# Designing a minibinder for a DUF4442 protein

The target was a DUF4442 domain-containing protein from Solitalea.

Target sequence: MKQLNNLINKAKGSPFNLWMLNQVLWRAIPFNSPHRFKITTVTDENVVITMPYIRRNLNHIKGLHACGLATLCEYTCGMQLMNVLGAANYRIIMKDLHMDYHFQGKTDVSVDFRFTPQDAAQINTELESTDAVFKTFKLPVFDSQKNHICTATVNWQIKKWDKVKTKI

Starting binder sequence: SYYYSEEAFQEALQFLRDLITEEEFQKVRELIEELRAKGVSPPDIYLHVLAMISAVRHGMSPVEVVEMLRNFYN

Here is the predicted structure of the unmutated complex.
């Protein structure tokens, strides 16, 4: 957990470490590797992940596969939550995912998801009075022409790891 | 999967060995010893082996990936 966050931090300032981060995540999440979901930007405030318009990502009518778009959004949201919250301190579990599809994806597409240290501080405050926080995020997906092709609505359960300790 | 242990490292190293030639794998072993001598931590070396597996599976030559990592640490 700490090693992944350390690599994410190095990736914020180094193109080589960003390349390394993507390679490690493709190994760690084998489902993502063939579809080439790629982090192109990671900062303290946001992450940008792309899904390329390649044969492996297409449905039978040459649009980007609906479930591929859903996976892109889940990955983007989870990555930025882990980046800012830190995987060592928090357990984050997706509770549900809802997709609204507006247009076919016919180019490379991207998701820019913003979640900041201030957002994390608010969650920390809420966790002072409850064992778990449920947060809903909206992630719009844009193609290379800036068309809004779909929107994910993702609900996450967030707990501190000390709240999930085994009581035996 | 990406959590370091000596067992996980040896598994990843064996997986890489099976993907490439023995001559290429010898170059990987040489790189690992160079990184150790430069003080690169065992968990970081493990992450580099995982990255080499991914890069090779995505079509990068093993020699290219070894040289890229060597150059980064120069």
């Amino acid at each position: 957990m700490k090693q992944l966050n350390n690599l994410i931090n190095k990736a914020k300032g180094s193109p080589f470490n960003l390349w390394m981060l993507n390679q490690v995540l493709w190994r760690a999440i084998p489902f993502n590797s063939p579809h080439r979901f790629k982090i192109t930007t990671v900062t303290d405030e946001n992450v940008v992940i792309t899904m390329p318009y390649i044969r492996r990502n297409l449905n039978h009518i040459k649009g980007l596969h609906a479930c591929g778009l859903a996976t892109l959004c889940e990955y983007t949201c989870g990555m930025q939550l882990m980046n800012v919250l830190g995987a060592a301190n928090y357990r984050i579990i997706m509770k549900d995912l809802h997709m609204d599809y507006h247009f076919q994806g016919k180019t490379d597409v991207s998701v820019d998801f913003r979640f900041t240290p201030q957002d994390a501080a608010q969650i920390n405050t809420e966790l002072e009075s409850t064992d778990a926080v449920f947060k809903t995020f909206k992630l719009p997906v844009f193609d290379s022409q800036k068309n809004h092709i779909c929107t994910a609505t993702v609900n996450w359960q967030i707990k501190k790891w000390d709240k999930v300790k085994t009581k035996i | 999967s990406y959590y370091y242990s000596e067992e996980a490292f040896q598994e990843a190293l064996q997986f890489l060995r099976d993907l490439i030639t023995e001559e290429e794998f010898q170059k990987v072993r040489e790189l690992i010893e160079e990184l150790r001598a430069k003080g690169v931590s065992p968990p970081d070396i493990y992450l580099h082996v995982l990255a080499m597996i991914s890069a090779v599976r995505h079509g990068m030559s093993p020699v290219e990936v070894v040289e890229m990592l060597r150059n980064f640490y120069n």

All structures and outcomes here came from computed predictions of the interface, not from measurements of affinity.

## The binder's N-terminal loop and helices

The first variant changed binder Tyr2, which lay in the N-terminal loop against target Leu4 and Ala28, to Leu. It ranked far higher and became the best design so far, the base for further edits. Leu2 kept both contacts, reached target Val24 and made a backbone hydrogen bond to target Gln3. A branched aliphatic side chain probably fitted this nonpolar patch better than a broad phenol ring.

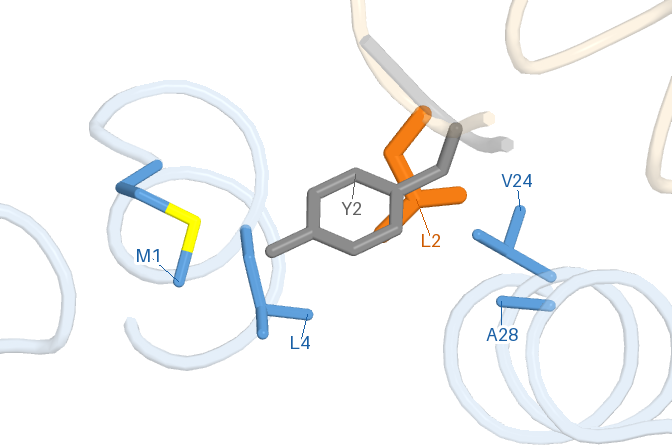
Tyr2 to Leu near target Met1, Leu4, Val24 and Ala28, with the old side chain gray, the new one orange and target residues blue. Dashes in these pictures mark polar contacts in a single prediction; the text counts only contacts that most of the models share.

In helix 4, binder Phe72, which rested on target Phe16, was changed to Tyr. Predicted affinity was about the same, and Phe72 stayed. The new ring still met Phe16, and a hydrogen bond to target Asn17 brought no evident benefit.

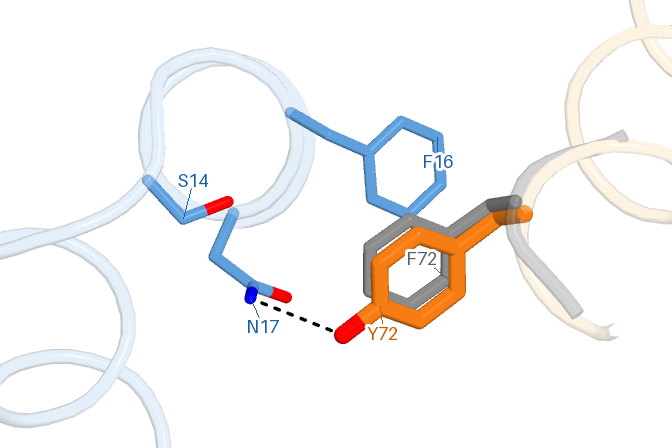
Phe72 to Tyr, with target Ser14, Phe16 and Asn17.

Binder Ala55 in helix 3 touched target Trp19 and made a backbone hydrogen bond to target Gln23. Changing Ala55 to Leu made predicted binding far weaker. The binder could not be placed reliably, possibly because there was little room beside Trp19 for more than a methyl group.

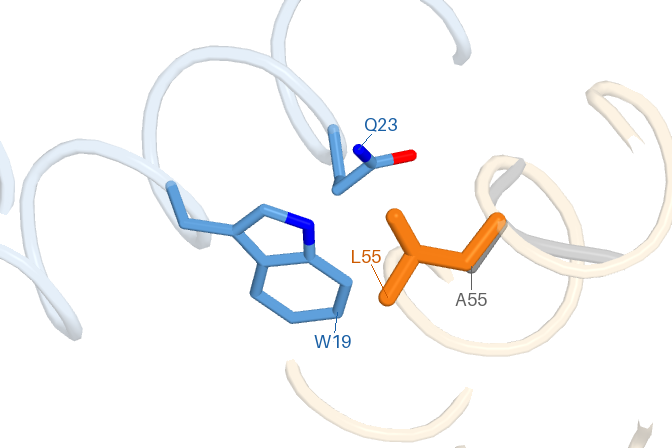
Ala55 to Leu, overlaid on the earlier design's pose, with target Trp19 and Gln23.

Pro43 to Glu altered a helix 3 residue that sat against target Gln3. The variant ranked about level with the best design so far and was not kept. Glu43 made a backbone hydrogen bond to Gln3, and binder Ala51 gained contacts with target Trp19 and Met20, so added contacts alone did not ensure a higher rank.

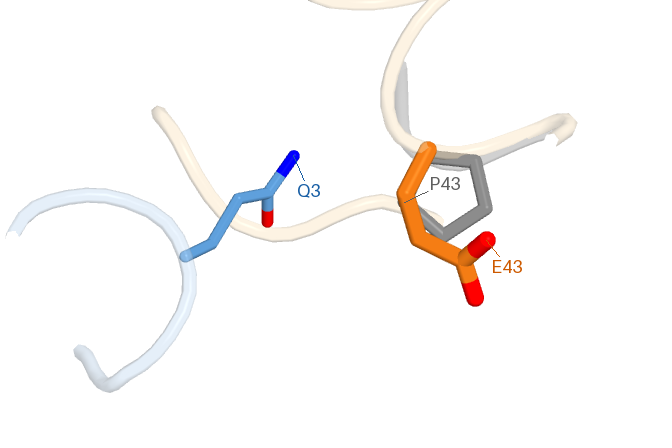
Pro43 to Glu, with target Gln3.

In helix 1, binder Phe15, which leaned on target Arg27, was changed to Trp. This variant was inferior by the score. Trp15 only grazed Arg27, suggesting that the larger ring could not settle along the arginine side chain as the phenyl ring had.

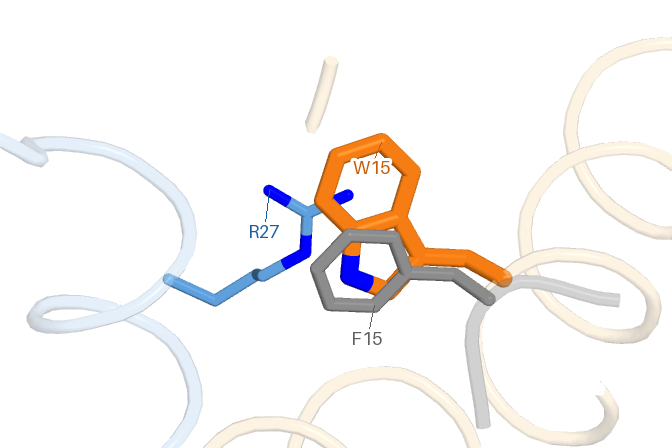
Phe15 to Trp, with target Arg27.

Leu2 to Ser replaced the binder side chain that covered target Leu4, Val24 and Ala28. Predicted affinity was far lower. Ser2 left that patch and merely brushed target Gln3, probably being too short and polar to bury the hydrophobic surface.

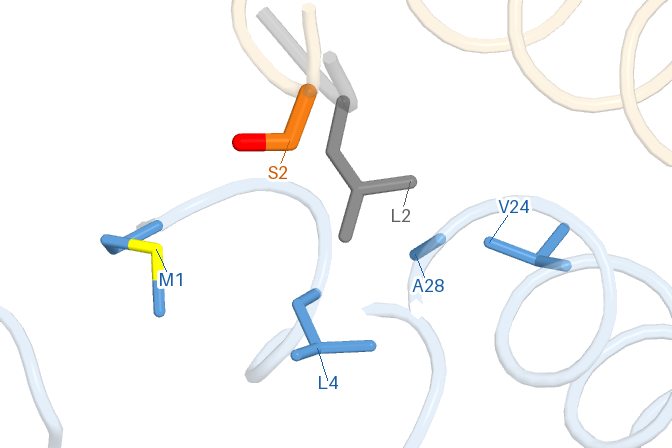
Leu2 to Ser, with target Met1, Leu4, Val24 and Ala28.

## Around target Trp19 and Phe16

Binder Ala55, next to target Trp19 and Gln23, was then changed to His. The variant ranked far lower. The binder adopted a different pose, with His55 against target His102, Phe103 and His148 and hydrogen-bonded to His148. As with Leu, the original site seemed unable to hold a larger side chain.

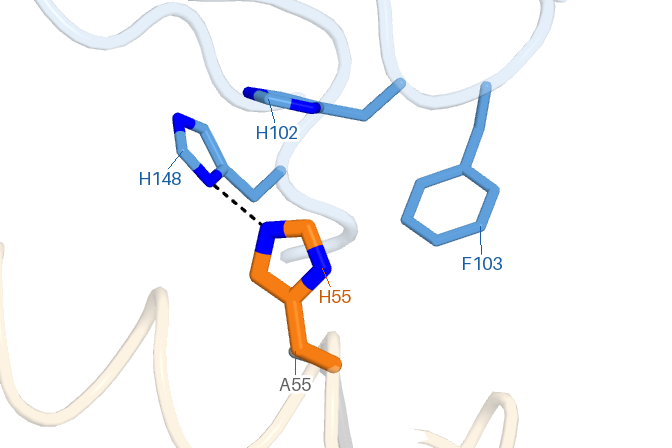
Ala55 to His, with target His102, Phe103 and His148 and the earlier binder overlaid on the variant's pose.

Phe72 to Leu put an aliphatic group where the binder's ring had met target Phe16. The edit was predicted to destabilize the complex greatly. No dependable pose emerged, but since Tyr had been tolerated, Leu may have lacked the reach or flat face of a ring.

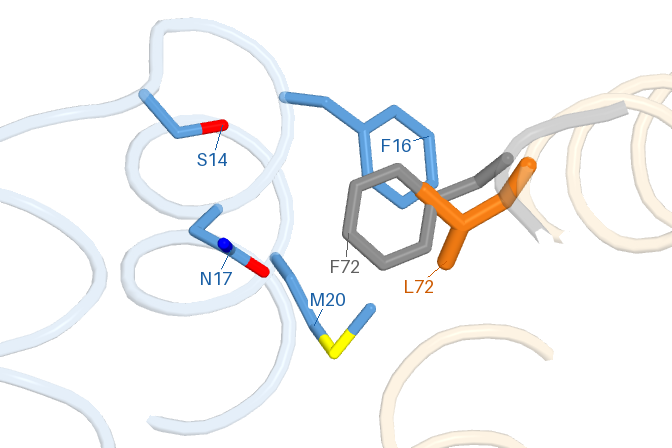
Phe72 to Leu, with target Ser14, Phe16, Asn17 and Met20.

Met60, a binder loop residue in only glancing contact with target Trp19, was changed to Phe. Predicted binding was far weaker, and the binder's placement became uncertain. So slight an original contact did not explain the result, although a rigid ring might have crowded its neighbors.

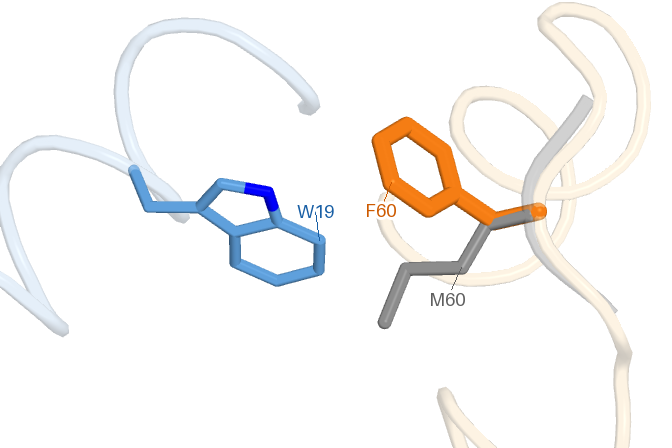
Met60 to Phe, overlaid on the earlier design's pose, with target Trp19.

## The target's N-terminus and Met20

Binder Tyr3, in the N-terminal loop, lay against target Met1 and hydrogen-bonded to its backbone. Tyr3 to Glu was superior by the score and joined Leu2 in the best design so far. Glu3 kept the hydrogen bond but not the packing, and binder His58 lost a hydrogen bond to the backbone of target Ser33. These contacts did not account for the gain; a negative charge may have suited the positively charged start of the target chain.

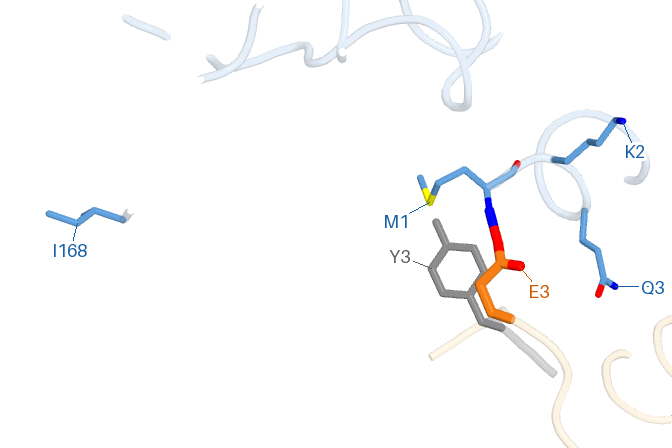
Tyr3 to Glu, with target Met1, Lys2, Gln3 and Ile168.

In helix 3, binder His48, which rested on target Met20, was changed to Glu. The variant ranked far lower and gave no trustworthy pose. A carboxylate is costly to strip of water, which probably made it a poor partner for nonpolar methionine.

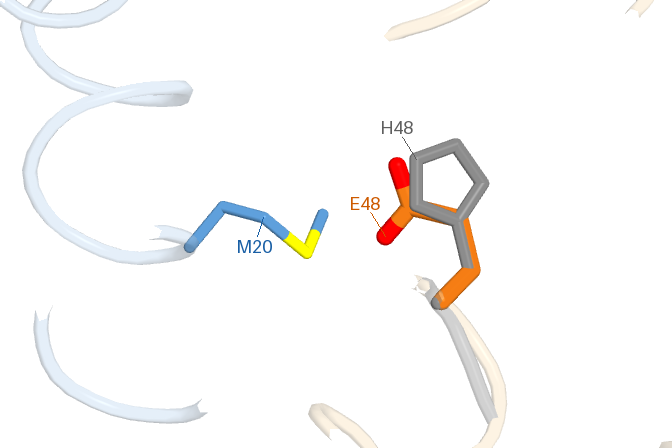
His48 to Glu, overlaid on the earlier design's pose, with target Met20.

Binder Leu2, still touching target Leu4, Val24 and Ala28, was changed to Tyr, now alongside Glu3. Predicted affinity was far lower. Tyr2 retained only Ala28, again suggesting that the ring fitted this patch less well than Leu.

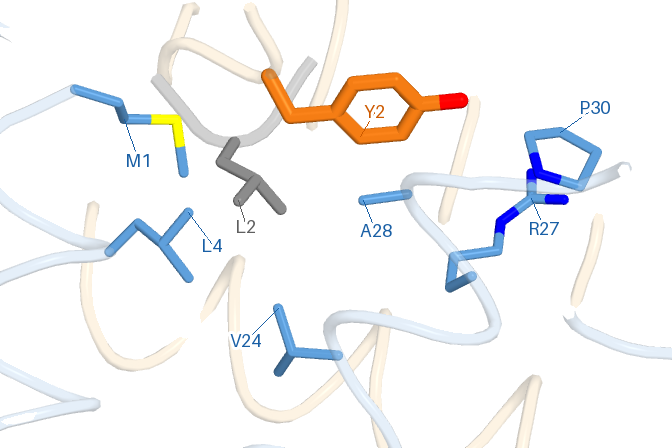
Leu2 to Tyr, with target Met1, Leu4, Val24, Arg27, Ala28 and Pro30.

Pro43 to Asn revisited the binder position beside target Gln3. Predicted binding was essentially unchanged, so Pro43 remained. Asn43 touched Gln3 and hydrogen-bonded to it, while binder Ala51 reached target Met20. With Pro, Glu and Asn ranking alike, this position appeared permissive.

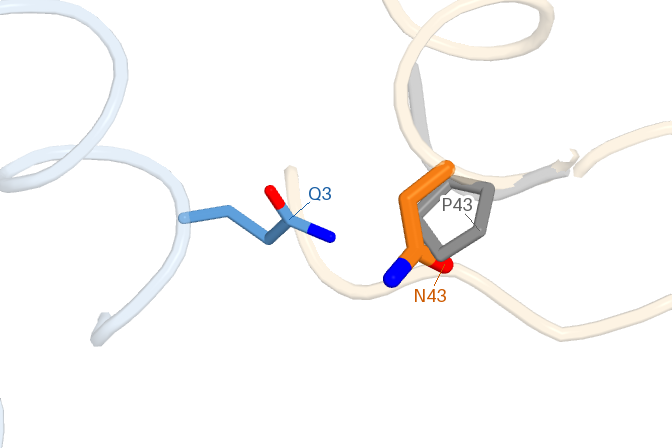
Pro43 to Asn, with target Gln3.

## The target helix carrying Phe16 and Gln23

Binder Phe72, in contact with target Phe16, was next changed to Met. The variant ranked lower, although Met72 still reached Phe16. Its long, flexible chain perhaps replaced part of the ring's contact, more than Leu could, without matching an aromatic pairing.

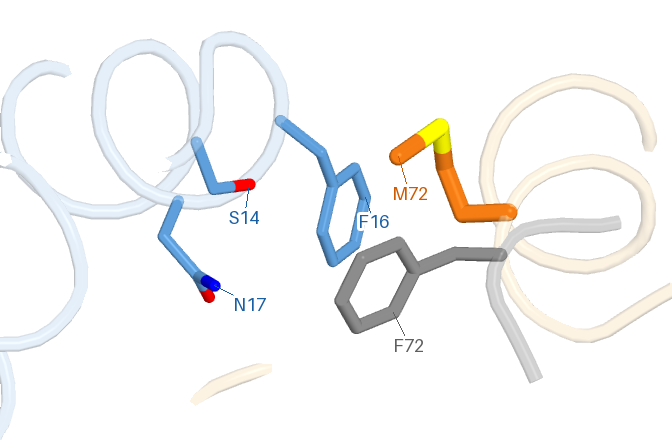
Phe72 to Met, with target Ser14, Phe16 and Asn17.

Leu69 to Ile altered another helix 4 residue that touched target Phe16. The edit was predicted to stabilize the complex and was carried forward. Ile69 stayed on Phe16, binder His48 now met that ring too, and binder Ala51 gained target Trp19 and Met20. Moving the side chain's branch point may have let helices 3 and 4 sit more snugly on the target.

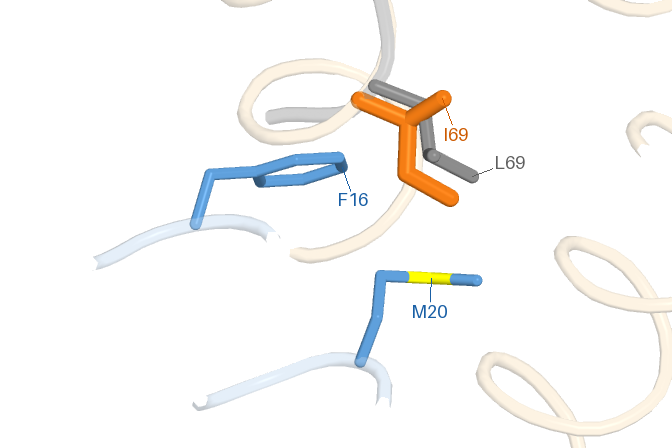
Leu69 to Ile, with target Phe16 and Met20.

Binder Ser54 in helix 3 lay against target Gln23, hydrogen-bonding to both its backbone and its side chain. Ser54 to Gln was far inferior by the score. No pose could be assigned with confidence; the longer side chain probably could not reproduce the close bonding geometry of serine.

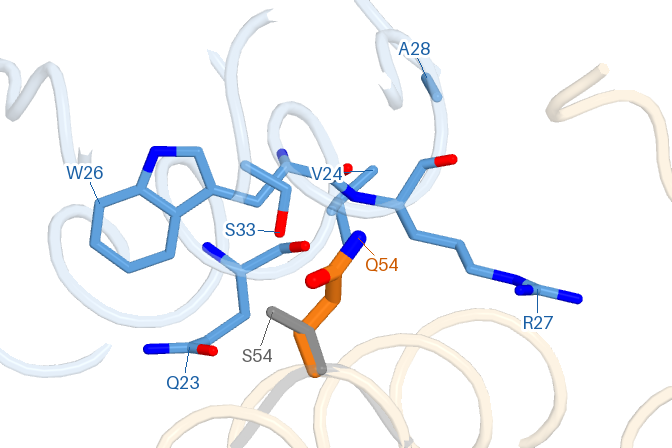
Ser54 to Gln, overlaid on the earlier design's pose, with target Gln23, Val24, Trp26, Arg27, Ala28 and Ser33.

In helix 4, binder Met68, which spanned target Phe16 and Trp19, was changed to Leu. The ranking hardly moved, and Met68 was retained. Leu68 met the same rings, so either hydrophobic chain seemed sufficient.

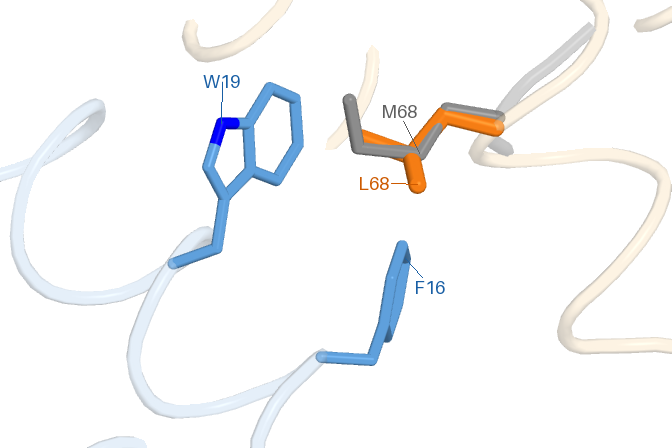
Met68 to Leu, with target Phe16 and Trp19.

## The interface as a whole

The best design overall combined Tyr2 to Leu, Tyr3 to Glu and Leu69 to Ile, and ranked far higher than the start.

Final binder sequence: SLEYSEEAFQEALQFLRDLITEEEFQKVRELIEELRAKGVSPPDIYLHVLAMISAVRHGMSPVEVVEMIRNFYN

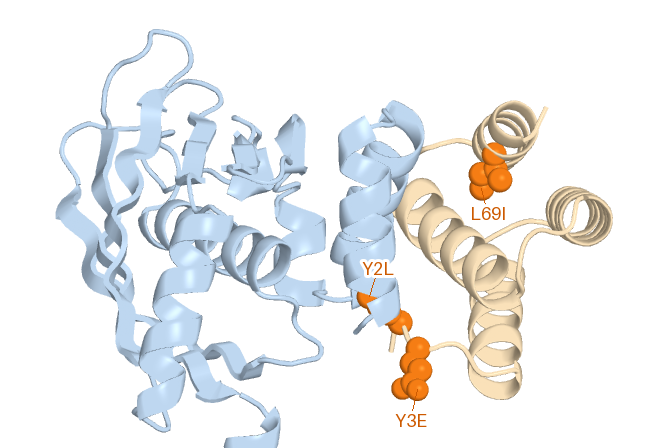
The final complex, with the target pale blue, the binder pale orange and side chains that differ from the start as orange spheres.

The predictions favored closely fitted hydrophobic contacts. On target Leu4, Val24 and Ala28, binder position 2 did best with Leu, and far worse with Ser or Tyr. Around target Phe16, the preferred binder residues were aromatic Phe or Tyr at 72, Ile at 69, and either Met or Leu at 68. Binder Phe15 suited target Arg27 better than Trp, and Glu was preferred to Tyr at binder position 3.

Facing target Trp19 and Gln23, the predictions favored keeping the binder's small Ser54 and Ala55, whereas position 43 accepted polar replacements. The modelled interface also included a salt bridge from binder Asp44 to target Lys10 and contacts from binder His58 to target Trp26, Ser33 and Arg36, although neither position was varied. The other choices to avoid, by the score, were bulk at binder positions 54 and 55, Phe at 60, Glu at 48 and loss of the ring at 72.